Minibinder design against an HTH arsR-type domain-containing protein

Target, an HTH arsR-type domain-containing protein: MVNEPLMCCEENCVHCEAVKQVGCRMPDEQTARLTSDFFKAFADKTRVRILSALAIHELCVCDIADLLGMTQSAISHQLSFLKQARLVVGRKEGKTVYYTLCDGHIRTILRQGIEHVQEETTGDV

Starting binder: STAYEMLQELKAILEKAKAVTNDEDARALKDELMDYMLELLEMEAEEADEDVEDAFDVYDEAQDYVDDFLNA

This is the structural model for those sequences.
């Protein structure tokens, strides 16, 4: 074993032990992929507006389309994606499907993101 | 890539979804479908055309086959 400064961690026990410790606690590949897909769902203005509306009250496609000034088809496609991403759930009542946020985690993440960007207004010059 | 090219790619994915035989391949198709859906949503936001609507229909069918396999 060669002890090489700066470029090799093989003999730098602090770095090697930290990497090993972290590696044992990392999420597995599937969890990392699912978590990545979960966050991709928030990376769009329209989806943030849909999620924000659903954080306030359950709504059907027609309600959301009217609120956002978009077509029902476009909103339906967004909701299909959000459902696949596990951010929203539908509840059928008669012939109408009402959507809500999947759980409180979604509401919390959305709120934290909004609060974070609102703090940026104090940092903008 | 155009909406027509996206539609052709999704048709190929649909055929794979109909033939899937194991969970690993089904989950890989599900991941691939997620990426295509994001692209379709962006295309729809820029402009609507018939190929985009057809692509959403093909996507929905492919997703149904994958979900049915994984939930069976």
């Amino acid at each position: 074993m060669v002890n090489e400064p700066l470029m090799c961690c093989e003999e730098n026990c602090v770095h090697c032990e930290a990497v090993k410790q972290v590696g044992c606690r990392m999420p597995d590949e599937q969890t990392a992929r699912l978590t990545s897909d979960f966050f991709k769902a928030f990376a769009d203005k329209t989806r943030v507006r849909i999620l924000s509306a659903l954080a306030i009250h359950e709504l059907c496609v027609c309600d959301i389309a009217d609120l956002l000034g978009m077509t029902q088809s476009a909103i339906s496609h967004q909701l299909s994606f959000l459902k696949q991403a596990r951010l929203v759930v539908g509840r059928k009542e008669g012939k109408t499907v009402y959507y809500t946020l999947c759980d409180g985690h979604i509401r919390t993440i959305l709120r934290q993101g909004i609060e974070h960007v609102q703090e940026e207004t104090t940092g903008d010059v | 890539s155009t909406a027509y090219e996206m539609l052709q790619e999704l048709k190929a994915i649909l055929e794979k979804a109909k033939a899937v035989t194991n969970d690993e391949d089904a989950r890989a198709l599900k991941d691939e479908l997620m990426d295509y859906m994001l692209e379709l949503l962006e295309m729809e936001a820029e402009e609507a055309d018939e190929d985009v609507e057809d692509a959403f229909d093909v996507y929905d069918e492919a997703q149904d086959y994958v979900d049915d396999f994984l939930n069976a």

Every structure and change in binding below was computed rather than measured.

1. The first variant combined D31S, E42D and E44H in binder helix 2. D31 had formed a salt bridge with target R33, E42 had no stable partner, and E44 had rested against target A74 and hydrogen-bonded to H77. The set was predicted to leave binding about unchanged, so the starting binder remained the working design. H44 added a hydrogen bond to target S73, but S31 lost the salt bridge and D42 sat near the like-charged target D44. Gains and losses may have cancelled.

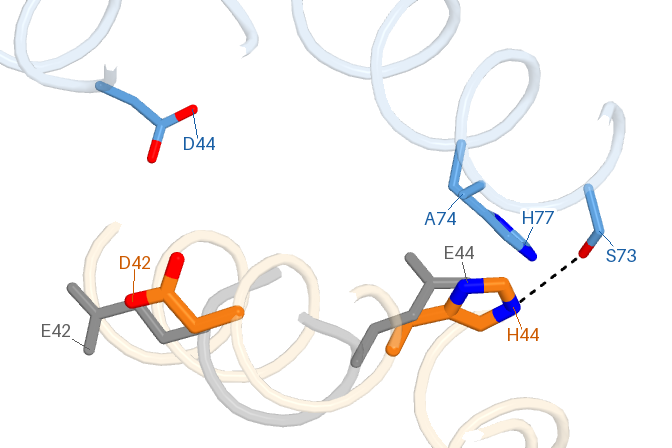
E44H and E42D near target D44, S73, A74 and H77, with old side chains gray, new ones orange and target residues blue. Throughout, dashed lines are the polar contacts of just the one model drawn; the text counts only contacts that most of the models share.

2. Q63N shortened a helix 3 side chain that had leaned on target Q84 and hydrogen-bonded to it. The model indicated essentially unaltered binding, and the mutation was not kept. N63 retained the hydrogen bond without the packing, suggesting that the extra length mattered little.

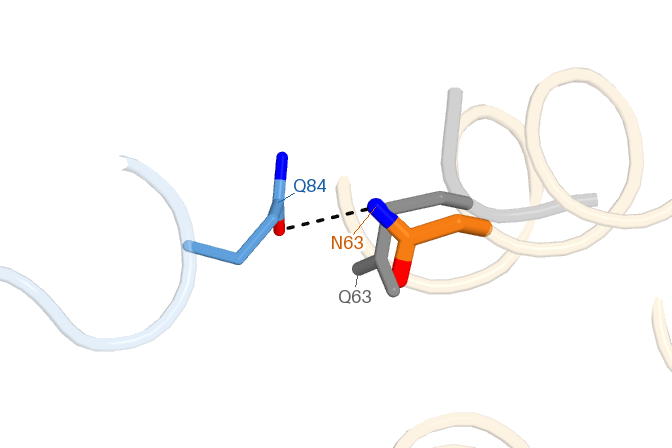
Q63N beside target Q84.

3. F56I replaced a helix 3 aromatic ring that had lain against target H77. It appeared to impair modelled binding and was dropped. The variant could not be placed reliably on the target, so its contacts were unknown. A branched side chain was probably a poor substitute for a flat ring next to histidine.

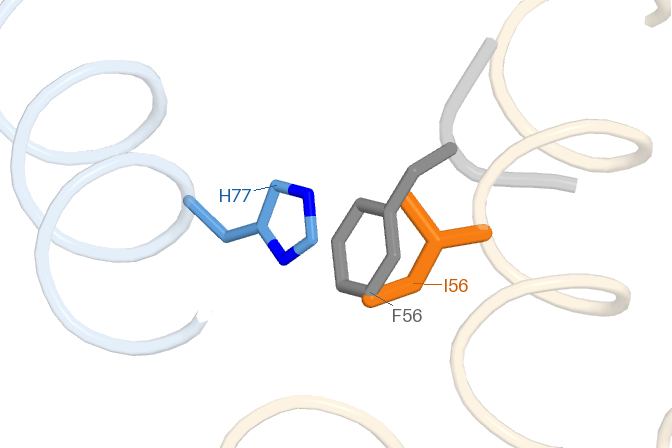
F56I beside target H77.

4. D31S and E44H were joined by D67E in helix 3. D31 had paired with target R33, E44 had contacted A74 and H77, and D67 had grazed Q84. This variant roughly matched the working design in predicted binding and was set aside. S31 and E67 made no lasting contacts, while H44 bonded to target S73, binder Y59 engaged target Q84, and binder M34 reached target K40. These additions may only have offset the lost salt bridge.

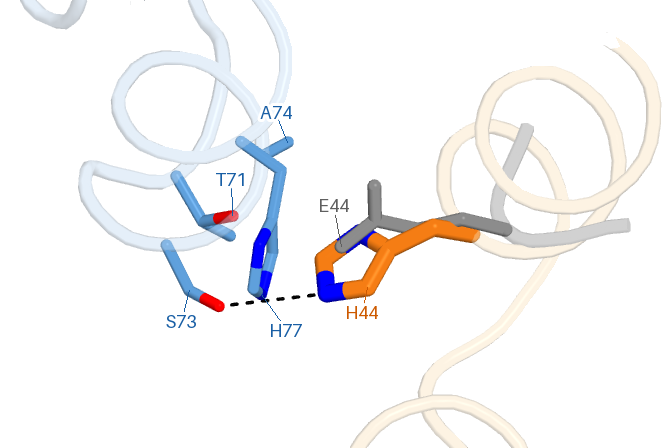
E44H with target T71, S73, A74 and H77.

5. D31H, D35E and E44H changed three acidic residues of helix 2. The first two had formed salt bridges with target R33 and K40 respectively, and the third had contacted target A74 and H77. For predicted binding, the combination was about neutral, and it was not adopted. H31 hydrogen-bonded to target D37, E35 kept its salt bridge but approached that same acidic residue, and H44 extended its packing to target S73. The changes seemed to trade comparable interactions.

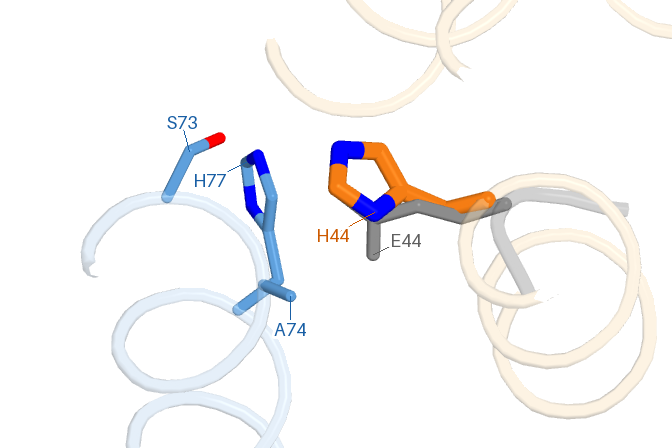
E44H with target S73, A74 and H77.

6. A45K put a long, positive side chain in helix 2, where alanine had made no regular contact with the target. With it installed, the binder was predicted to be superior, and it became the working design. K45 formed a salt bridge with target D44. Reaching this previously unpaired charge probably explained the gain, even though binder E42 now also lay near it.

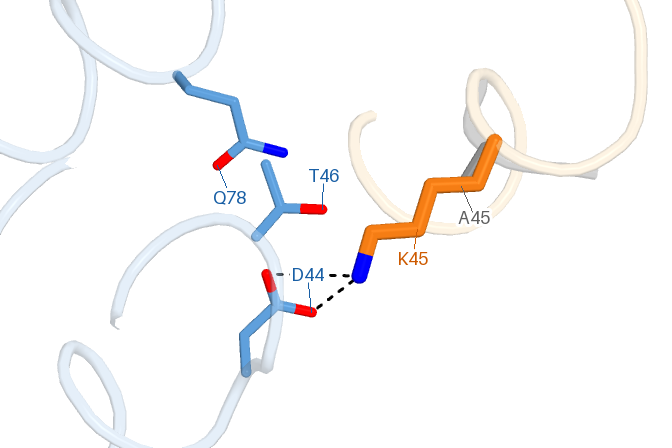
A45K with target D44, T46 and Q78.

7. M37K replaced a helix 2 methionine that had rested on target F81. It was predicted to weaken binding greatly and was discarded. K37 still touched that ring, while binder Q63 lost its packing against target Q84. The likely cost was holding a charge against a hydrophobic surface, partly shielded from water.

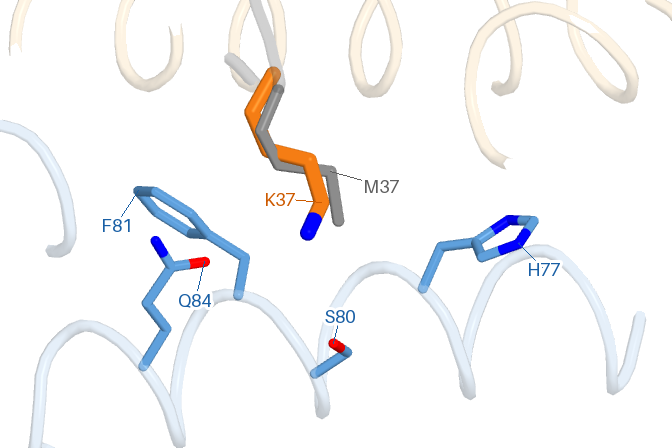
M37K with target H77, S80, F81 and Q84.

8. E44H was next tested alone, replacing the glutamate that had contacted target A74 and H77. Computed binding was much the same, so E44 stayed. H44 hydrogen-bonded to target S73, binder E53 took over the bond to target H77, and binder Q63 lost its packing on target Q84. In this background, the rearranged polar contacts apparently brought no net benefit.

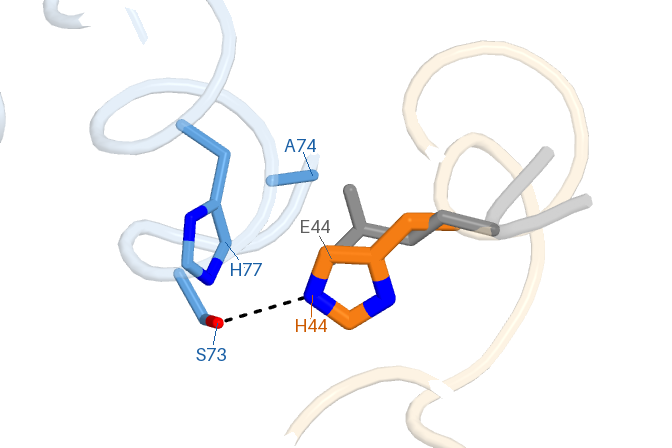
E44H beside target S73, A74 and H77.

9. M37A, D49S and Q63N came together. M37 had touched target F81, Q63 had touched target Q84, and D49 sat in a loop without a partner. The trio appeared to improve predicted binding greatly, and this variant became the working design. A37 and N63 kept their partners, and S49 remained free. Hydrogen bonds arose elsewhere, from binder K30, E53 and D60 to target Q84, H77 and S80 respectively. Smaller side chains may have let the helices settle closer to the target, but no single mutation could be credited, and Q63N alone had earlier been neutral.

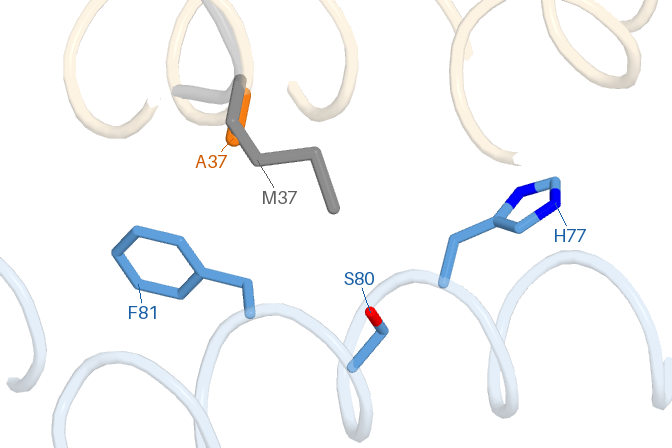
M37A with target H77, S80 and F81.

10. L38F enlarged a helix 2 leucine that had lain against target F81. The variant underperformed the working design in predicted binding and was dropped. F38 touched both K40 and F81 of the target, and binder M34 reached target A85, but binder Y59 lost its contact with target Q84. The bulkier ring may have disturbed the neighbouring fit.

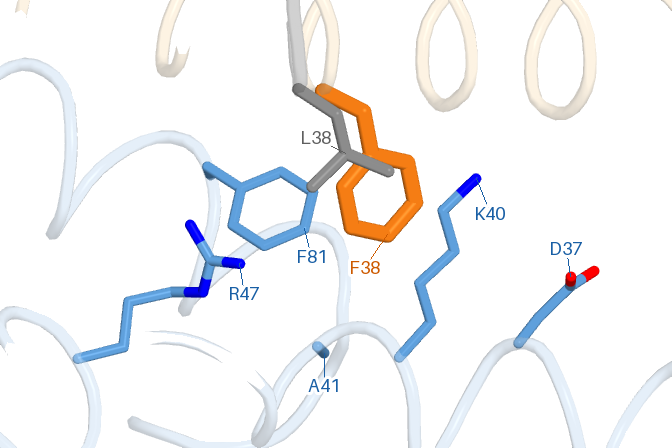
L38F with target D37, K40, A41, R47 and F81.

11. F56S exchanged the ring against target H77 for a small polar group. As far as predicted binding went, this was highly detrimental, and F56 was retained. No dependable bound arrangement emerged. Together with F56I, the result suggested that this position needed a broad aromatic surface.

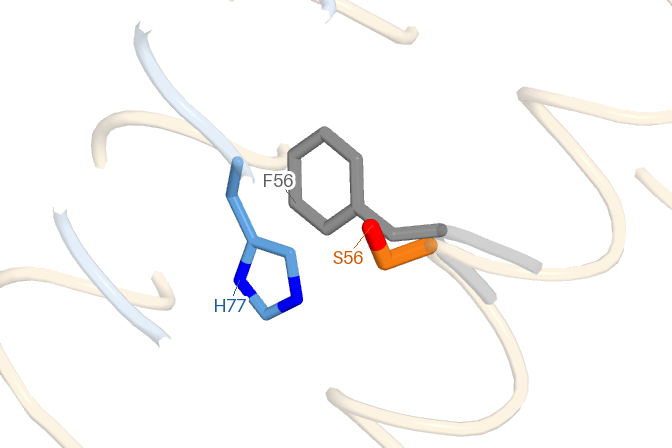
F56S beside target H77, with the variant laid onto the earlier design's pose.

12. T2S, E44H and D67E were combined. T2 had no target partner, E44 had packed against target A74 and bonded to H77, and D67 had brushed target Q84. With these installed, the binder was predicted to be far inferior, and none was kept. S2 and E67 changed no contacts, while H44 kept the packing without the hydrogen bond. Binder K30 lost its bond to target Q84, although binder D35 gained a salt bridge with target K40. The lost bonds may have contributed, but the contacts did not readily explain so large a drop.

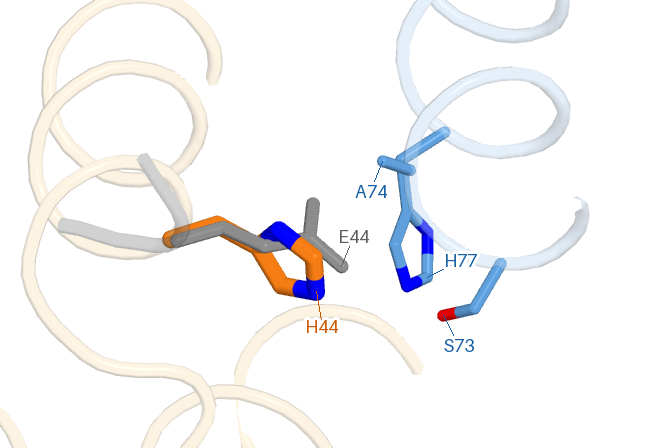
E44H near target S73, A74 and H77.

13. D60T replaced a helix 3 aspartate that had hydrogen-bonded to target S80. The model indicated impaired binding, so D60 stayed. T60 only skimmed that serine, and the bond from binder K30 to target Q84 also disappeared. Threonine probably could not reproduce the reach and geometry of the carboxylate.

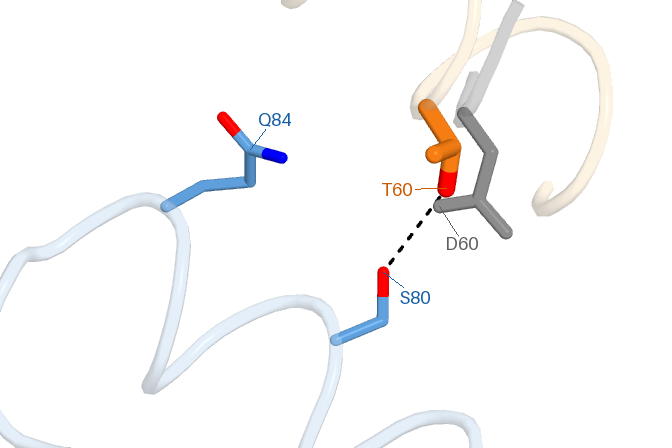
D60T with target S80 and Q84.

14. E44H, D60E and D67E altered the binder's contacts with target A74 and H77, with S80, and, marginally, with Q84. They appeared to impair predicted binding severely and were discarded. H44 bonded to target S73 and E60 still bonded to S80. Binder D35, E53 and N63 gained contacts, while K30 lost its bond to target Q84. These contacts gave no clear reason for the size of the loss. E44H and D67E had been tolerated together in variant 4, so their effect may have depended on the surrounding sequence.

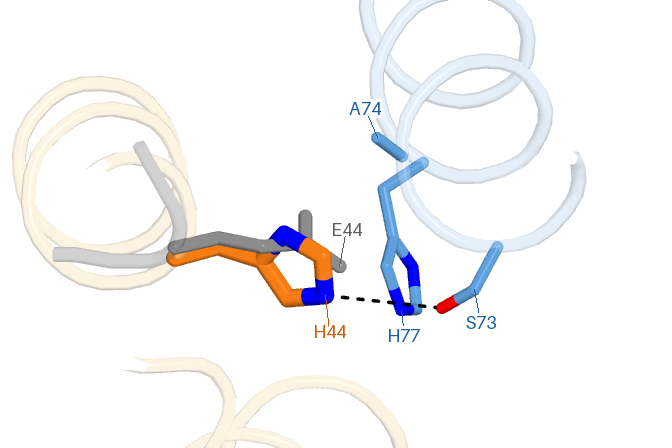
E44H alongside target S73, A74 and H77.

15. K11E reversed a charge in helix 1, at a position with no lasting target contact. The variant roughly matched the working design in predicted binding and was not carried forward. E11 also found no partner, and it was presumably too distant to matter.

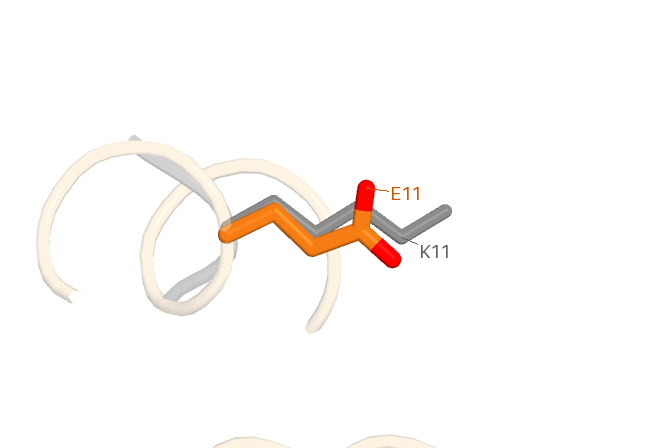
K11E, with no target residue close enough to be drawn.

16. K30Q, L38Y and E44Q all fell in helix 2. K30 had bonded to target Q84, L38 had rested on target F81, and E44 had contacted target A74 and H77. For predicted binding, the set was detrimental, and it was dropped. Y38 added packing against target K40 and a hydrogen bond to the backbone of A41, while Q44 bonded to target S73 instead of H77. Binder Q30 and Y59 no longer engaged target Q84, and binder M34 shifted from target D37 toward Q84 and A85. As with L38F, a large ring may have upset the fit, although the three effects could not be separated.

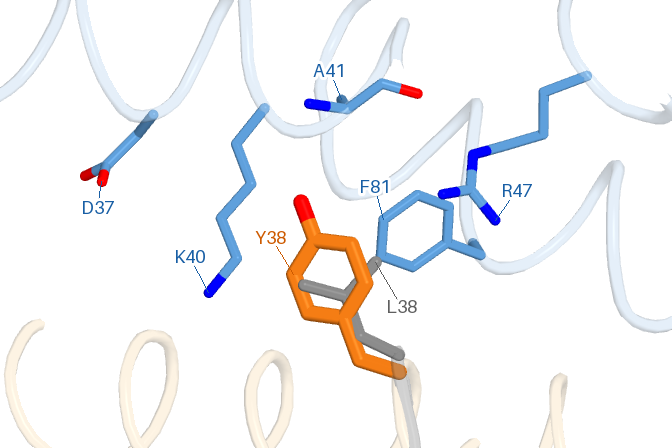
L38Y with target D37, K40, A41, R47 and F81.

The best design overall was variant 9, which carried M37A, A45K, D49S and Q63N and was predicted to bind far better than the starting binder.

Final binder: STAYEMLQELKAILEKAKAVTNDEDARALKDELMDYALELLEMEKEEASEDVEDAFDVYDEANDYVDDFLNA

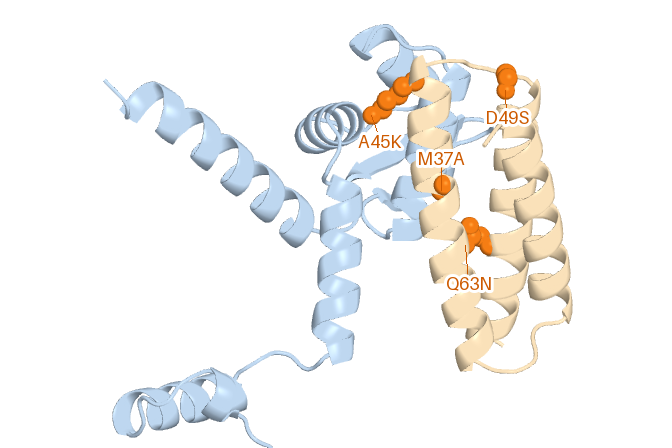
The final complex, with the target pale blue, the binder pale orange and the side chains that differ from the start as orange spheres.

The predictions favored a binder whose helices 2 and 3 laid a compact nonpolar surface over target H77 and F81. Binder M34, A37, L38, L41 and F56 formed this core. Position 56 did best with an aromatic ring and position 38 with leucine. Position 37 was small and uncharged in the best design, although alanine was never tested there alone.

Around the core, the predictions favored a long, positive side chain at binder position 45 to reach target D44, and aspartate at 60 to bond to target S80. Binder K30, Y59 and N63 engaged target Q84, while binder E44 and E53 bonded to target H77. The changes to avoid were lysine at 37, a bulky ring at 38, loss of the ring at 56, threonine at 60 and, in the final background, combinations containing E44H and D67E. Extra contacts did not reliably improve predicted binding, so preserving the existing fit seemed to matter more than adding to it.